How does an antibody grip a surface where small nonpolar patches lie among charged side chains? This site on a DUF4440 domain-containing protein mixes prolines and valines with lysines, arginines and a few acids, and covering polar groups means paying for the water they lose.

Target sequence: MTTPQDAIAARRKLTNKLIAAKDAARLRPFFDPRITLIAGDGSLLLGAEDVLAAFAGQFADKGFVAYVRTTEDITLDAEGARAAERGRWVGTWKDAAEQSGTYLATWKKVTGQWVIENELFVTLA

Starting antibody Fv: VH: QVQLVQSGAEVKKPGSSVKVSCKASGGTSDDFTEHWVRQAPGQGLEWIGRIDTSDGKINYNQKFKGRATITADKSTSTAYMELSSLRSEDTAVYYCARFDRTGEEMEYYWGQGTLVTVSS VL: QIQLTQSPSSLSASVGDRVTITCSASSSNIWIYWYQQKPGKAPKAWIYYDALLGSGVPSRFSGSGSGTDYTLTISSLQPEDFATYYCQQAFEFPLTFGGGTKVEIK

Co-folded model of the target and the binder:
Amino acid sequence: MTTPQDAIAARRKLTNKLIAAKDAARLRPFFDPRITLIAGDGSLLLGAEDVLAAFAGQFADKGFVAYVRTTEDITLDAEGARAAERGRWVGTWKDAAEQSGTYLATWKKVTGQWVIENELFVTLA
Amino acid sequence: QVQLVQSGAEVKKPGSSVKVSCKASGGTSDDFTEHWVRQAPGQGLEWIGRIDTSDGKINYNQKFKGRATITADKSTSTAYMELSSLRSEDTAVYYCARFDRTGEEMEYYWGQGTLVTVSS
Amino acid sequence: QIQLTQSPSSLSASVGDRVTITCSASSSNIWIYWYQQKPGKAPKAWIYYDALLGSGVPSRFSGSGSGTDYTLTISSLQPEDFATYYCQQAFEFPLTFGGGTKVEIK
């Protein structure tokens, strides 16, 4: 059987693939409708529509290449219904220095599928 | 392309049971999530329950709890729904639908439907 | 459990018309899927997660909504769009469907 940690890590990897493909619409299944997200610049995004619009805006930047989020740790609650993820991220642009930092995320299982409930990104370099 | 093939139509007497099968052909899916939905003649859709083979969890619509039993066999990519204590109002087309969890596609594929007629 | 109220229950429209179907939920900020069903056929996945079009679905279809109110829109109705459309919530068990909207050609 696939562990919850493996399932969450696989869904994180799928988000990296979709971001590299600039496919904002296909990111929708990974976000709880009520997601909250604090971006690396401190901006607050409320709800999946705002998060998806922010990705679409980023993807319209011709210089943007990708965000890659790498999971470092996943901890489950006792019931296997919620999880905490921590990791590092790297943002890449053509002809510009990378950005990088850390993130925290919470996941929850909704009708059998792990989705991101909250994220906090911090830019450190 | 995944295709779901269901067992054939059945005519049942009240009080009996029916077991409908749903087998996937094609594809390379190891684990699957499968839902059962029914539609009485001229009526809308009604969810019966689902099974997730990745964790073994099963969820039933409370309306059918105690009468519906959903099972799966991953080795043959086949799932089953058994409905007991049949009544005339259970006459319906019974559908299976599977959620494709592979790759980037997030679609349900539906079987062709199985007509179950319960007549006294 | 989340109840879905679909409206209208049926409508008649001409080819080329803009058609809007609504689905109101008893709970806020959920996921709505849409299915197309033609007579004698199984339902077919049409729109996922409020707005994501299924494979092969023409771009004249769109989905939108937030809060309790969700819509399926056909920007220019075509003869092949004649069908019954169902909304479904995929946010909590038990999964539930709207009552359906039958779209007929005027």

Numbering runs sequentially along each chain, not by an antibody scheme. Every structure and outcome here is computed, and none is measured. Each round mutates the reference, the best design so far.

## Round 1: light F91->Y

Light F91, in CDR-L3, rests against target P33, R34 and V110. What does adding a hydroxyl do?

Prediction: The modelled interaction gets much stronger, and this variant becomes the reference. Tyrosine keeps those contacts and hydrogen bonds to target D32 and K108, though heavy E104 loses its packing against target K17. The gain probably comes from satisfying charged groups without giving up the ring.

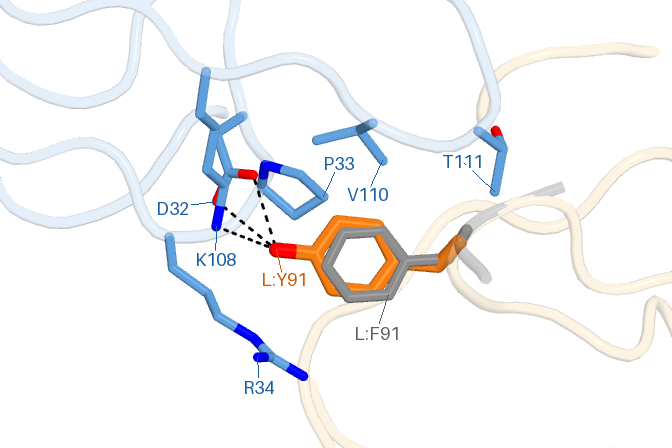
Light F91->Y, old side chain gray and new orange, with target residues including D32, P33 and K108 in blue. Throughout, dashed lines are the polar contacts of just the one model drawn; the text goes by what most predictions agree on, which may be fewer bonds.

## Round 2: light L53->Y

Light L53, in CDR-L2, has no consistent target contact. How does a larger, aromatic side chain fare?

Prediction: The modelled interface deteriorates sharply, so leucine stays. A backbone hydrogen bond links the tyrosine to target R26, light L95 meets target T111, and light D50 no longer sits near the like-charged target E49. These seemingly helpful changes do not explain the loss.

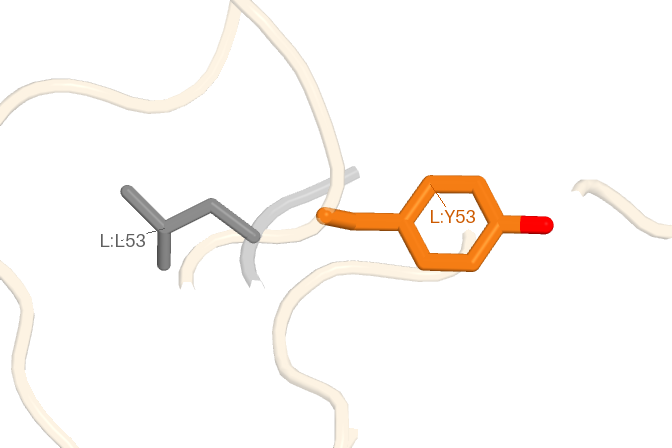
Light L53->Y, with the old binder overlaid on the new pose and no target residue near enough to draw.

## Round 3: heavy D52->E

Heavy D52, in CDR-H2, grazes target K109 and G112. Does lengthening the acid matter?

Prediction: The modelled interaction is essentially unchanged, and the reference stands. Glutamate finds no lasting partner, suggesting that those glancing contacts contribute little.

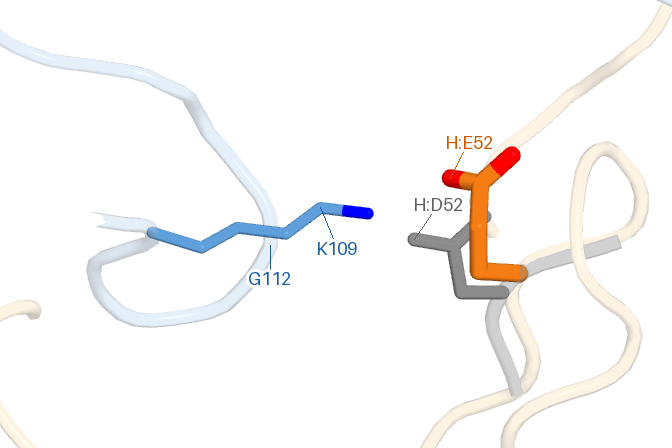
Heavy D52->E beside target K109 and G112.

## Round 4: heavy E104->R

In the reference, heavy E104 of CDR-H3 only brushes target L14 and K17. What follows from reversing its charge?

Prediction: The mutation is computed to be neutral and is not kept. Arginine makes no persistent contact, perhaps because it can turn toward solvent.

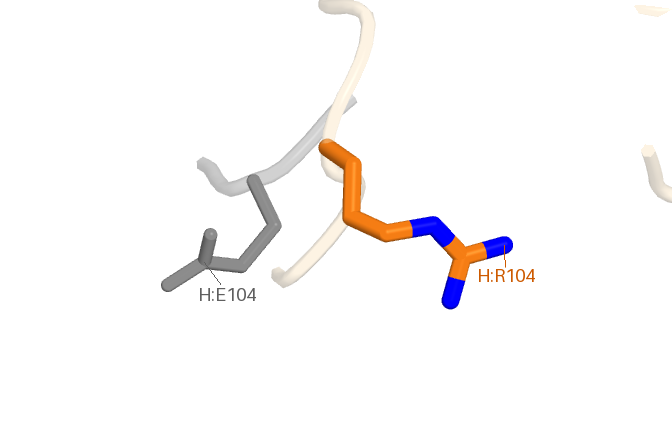
Heavy E104->R, with the old binder overlaid on the new pose and no target residue within drawing range.

## Round 5: heavy D30->T

Heavy D30, in CDR-H1, has no regular partner on the target. Is removing its charge felt at the interface?

Prediction: The modelled interface holds level, and aspartate remains. Threonine also stays clear of the target, which likely explains the indifference.

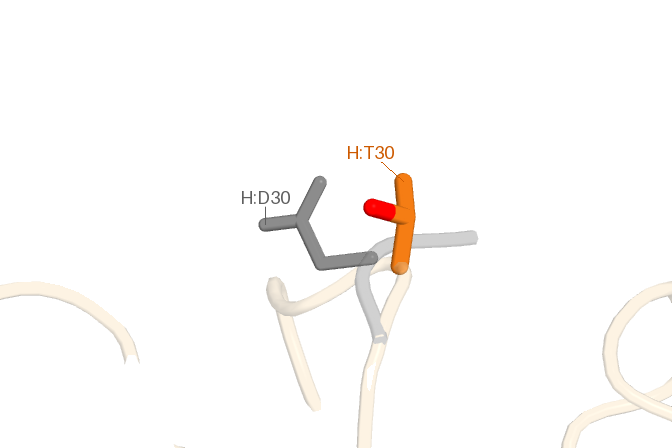
Heavy D30->T, with no target residue close enough to show.

## Round 6: light Y49->F

Light Y49, in CDR-L2, lies against target R28 and P29. What happens without its hydroxyl?

Prediction: Computed stability hardly moves, so tyrosine stays. Phenylalanine keeps the same packing, implying that the ring makes the contact.

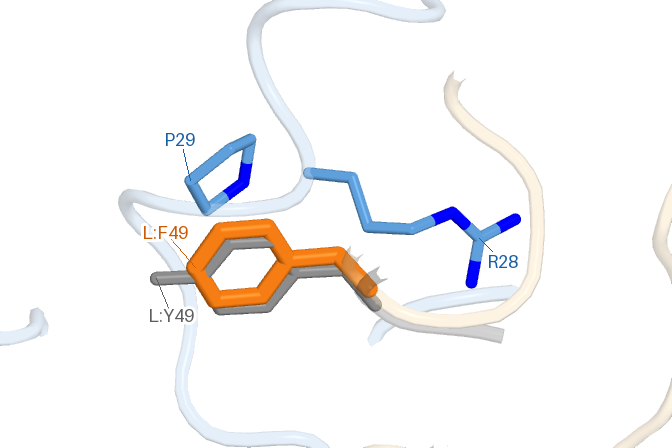
Light Y49->F with target R28 and P29.

## Round 7: heavy R101->A

Heavy R101, in CDR-H3, makes no sustained target contact. What if it shrinks to alanine?

Prediction: The modelled interaction is about as strong as before, and the reference is retained. Alanine just skims target Q113, so the long side chain seems dispensable.

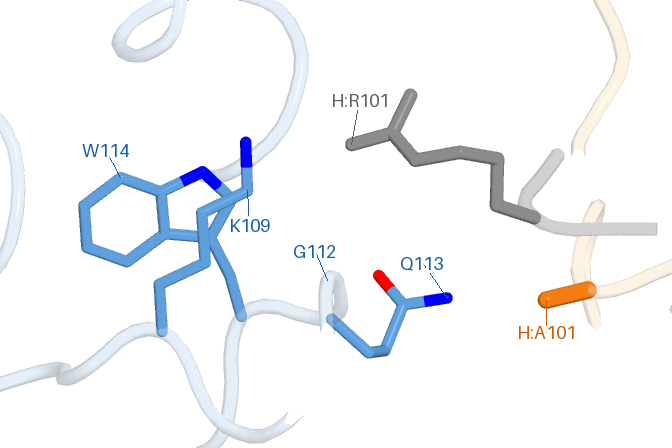
Heavy R101->A near target K109, G112, Q113 and W114.

## Round 8: heavy D55->S

Heavy D55, in CDR-H2, forms a salt bridge with target K109. How does a neutral hydroxyl compare?

Prediction: Serine is predicted to destabilize the complex and is dropped. It holds no steady contact, so the missing charge pair is the likely cost.

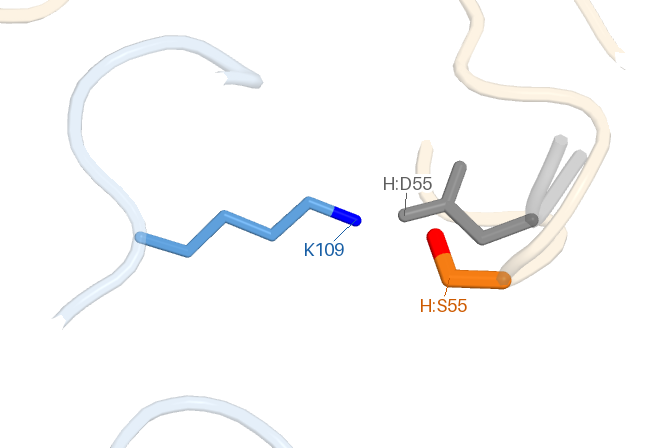
Heavy D55->S with target K109.

## Round 9: light E92->K

Light E92, in CDR-L3, lightly touches target T111. What does a positive charge do here?

Prediction: The mutation is computed to be highly unfavorable, and glutamate stays. The variant cannot be placed reliably on the target, leaving its contacts unknown. Repulsion from the site's lysines and arginines is one possibility.

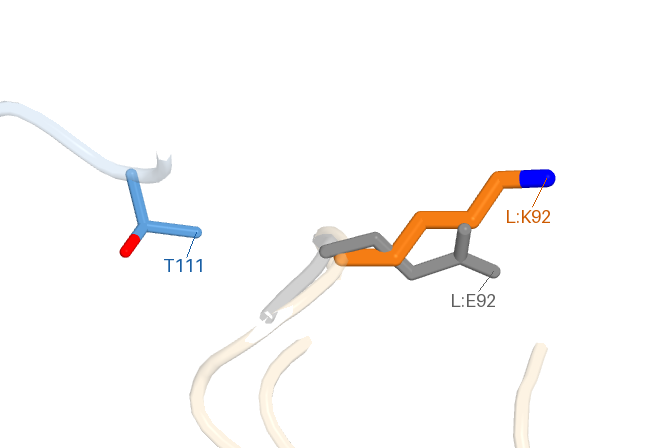
Light E92->K overlaid on the earlier pose, beside target T111.

## Round 10: light W31->P

Light W31, in CDR-L1, sits against target P33, V110 and V115. How does proline's compact ring compare with the indole?

Prediction: The modelled interaction gets far weaker, so tryptophan is kept. No dependable binding arrangement emerges. Proline probably leaves the nonpolar patch uncovered and may also distort the loop.

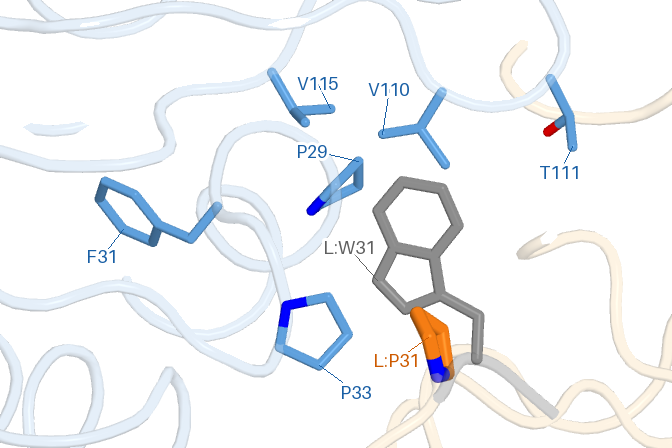
Light W31->P overlaid on the earlier pose, with target residues including P33, V110 and V115.

## Round 11: light E92->R

Return to light E92 and its glancing contact with target T111. Does arginine, with its more spread-out charge, behave differently from lysine?

Prediction: Arginine too is predicted to destabilize the complex greatly, and is discarded. Its placement is again uncertain. Both results suggest that losing the acid or adding a positive charge is costly, without separating those causes.

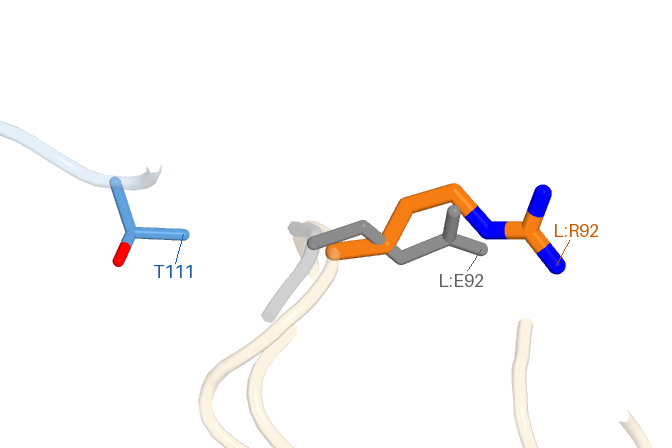
Light E92->R superimposed on the earlier pose, with target T111.

## Round 12: light W31->R

Light W31 covers target P33, V110 and V115. What about a replacement that is large but charged?

Prediction: The modelled interface deteriorates severely, and the reference stands. There is no trustworthy pose to inspect. Taken with proline, this suggests that the patch needs a broad nonpolar face.

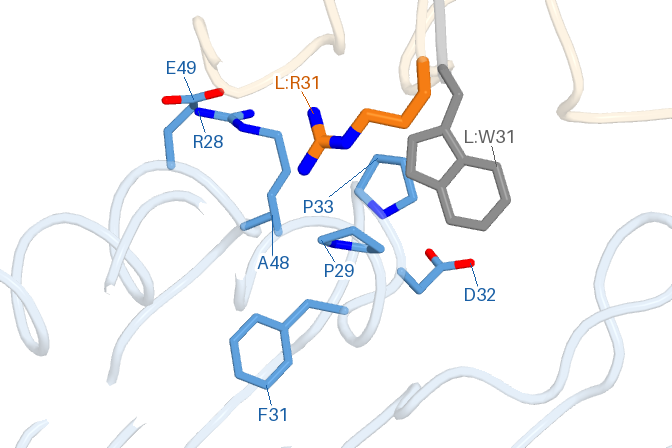
Light W31->R superimposed on the earlier pose, with target residues including R28, P29, P33 and E49.

## Round 13: heavy M106->D

Heavy M106, in CDR-H3, leans on target P29 and F30. What comes of trading it for a short acid?

Prediction: The modelled interface improves, and the mutation joins the reference. Aspartate only grazes target P29 and Q113, so direct contacts do not explain the gain. Its charge may suit the largely basic surroundings.

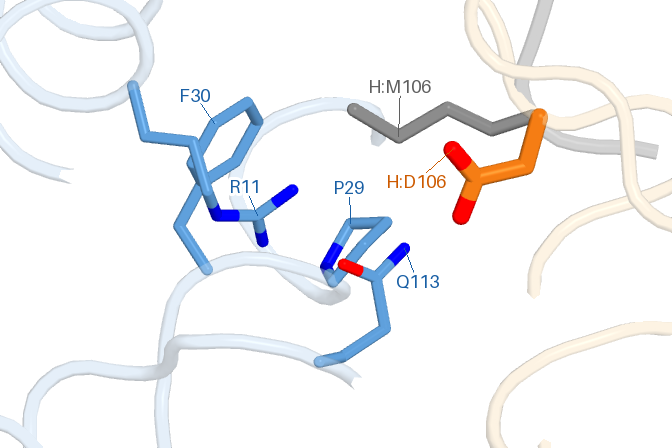
Heavy M106->D with target R11, P29, F30 and Q113.

## Round 14: heavy E105->W

Heavy E105, in CDR-H3, makes a salt bridge with target R26. How does an aromatic ring serve instead?

Prediction: The exchange is computed to be about even, and glutamate remains. Tryptophan lies against target R26, and that packing may offset the lost bridge.

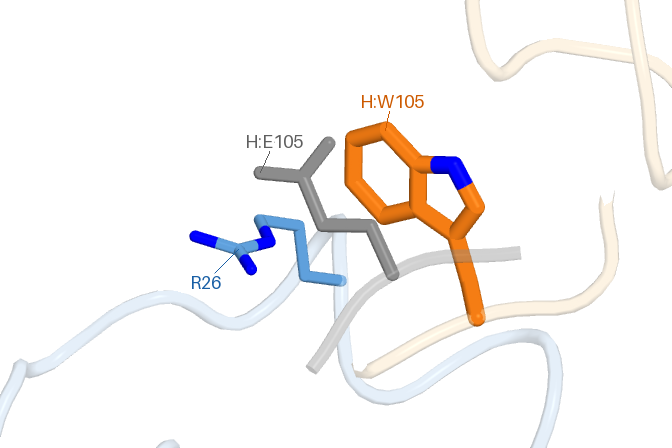
Heavy E105->W beside target R26.

## Round 15: light N29->R

Light N29, in CDR-L1, shares a backbone hydrogen bond with target R34. What happens when arginine meets arginine?

Prediction: Little changes in the modelled interaction, so asparagine stays. Arginine preserves the bond and adds packing against target R34. A backbone bond plausibly tolerates different side chains.

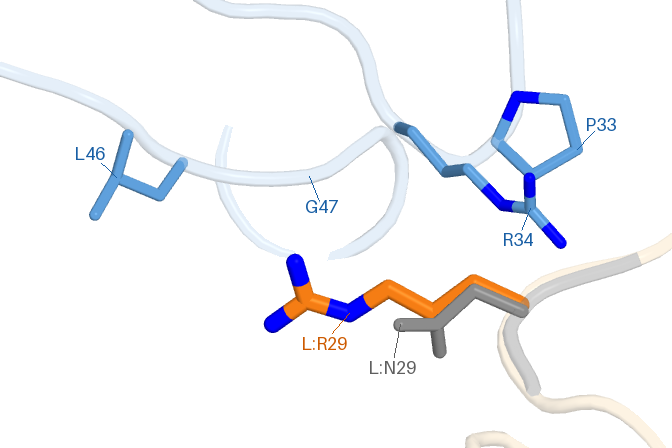
Light N29->R with target P33, R34, L46 and G47.

## Round 16: light S27->Q

Light S27, in CDR-L1, just reaches target R34. Does a longer polar side chain make a difference?

Prediction: The complex is predicted to be about equally stable, and serine is retained. Glutamine finds no lasting contact. Light S28 and N29 lose their backbone bonds to target R34, and light Y49 leaves target R28, while light N29 gains packing against target R34. This edge appears able to rearrange cheaply.

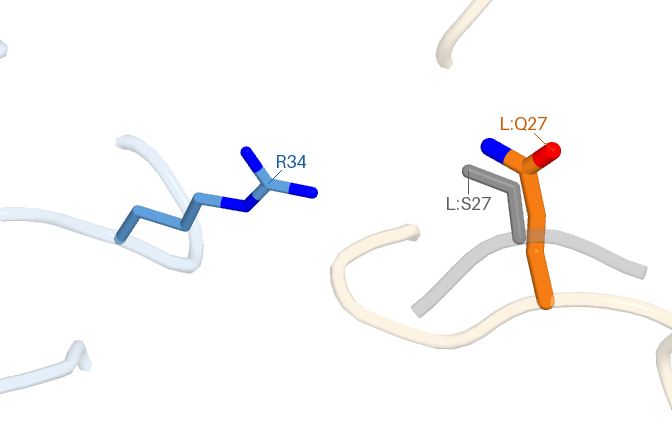
Light S27->Q near target R34.

## Round 17: light A90->H

Light A90, in CDR-L3, has a backbone hydrogen bond with target T111. What does an imidazole do in place of its methyl?

Prediction: Histidine is predicted to stabilize the complex and enters the reference. It hydrogen bonds to target T111, while light W31 gains packing against target P29 and light A51 against target R28. The light chain may be settling more snugly.

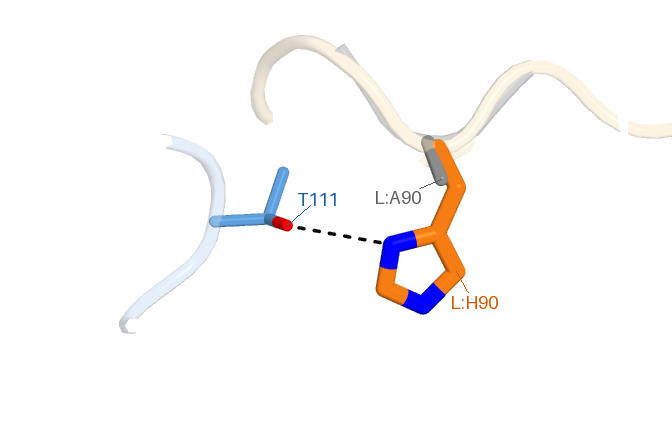
Light A90->H with target T111.

## What this target wants

The best design combines light F91->Y, heavy M106->D and light A90->H. Its interface is confidently modelled and predicted to be far better than the starting one.

Final sequence: VH: QVQLVQSGAEVKKPGSSVKVSCKASGGTSDDFTEHWVRQAPGQGLEWIGRIDTSDGKINYNQKFKGRATITADKSTSTAYMELSSLRSEDTAVYYCARFDRTGEEDEYYWGQGTLVTVSS VL: QIQLTQSPSSLSASVGDRVTITCSASSSNIWIYWYQQKPGKAPKAWIYYDALLGSGVPSRFSGSGSGTDYTLTISSLQPEDFATYYCQQHYEFPLTFGGGTKVEIK

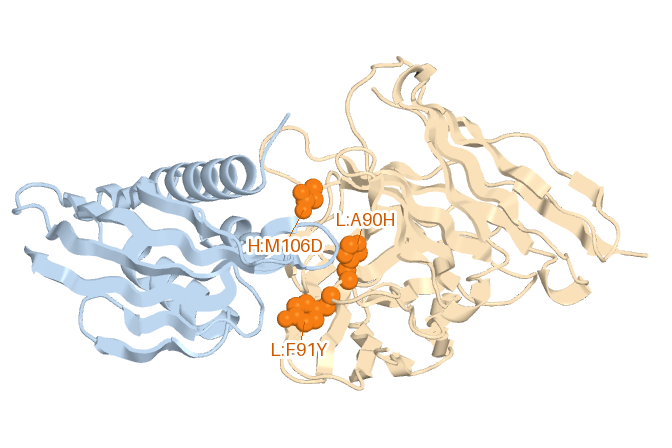
The final complex, target pale blue and binder pale orange, with light F91->Y, heavy M106->D and light A90->H as orange spheres.

The predictions favor an aromatic core on the light chain: tryptophan at 31 over target P33, V110 and V115, tyrosine at 91 reaching target D32 and K108, and histidine at 90 bonding to target T111. Around it they favor acids at heavy 55, opposite target K109, and at heavy 106 and light 92, where the reasons are less certain.

They tolerate the replacements tried at heavy 30, 52, 101, 104 and 105 and at light 27, 29 and 49. They argue against a positive charge at light 92, proline or arginine at light 31, tyrosine at light 53, and giving up the salt bridge at heavy 55.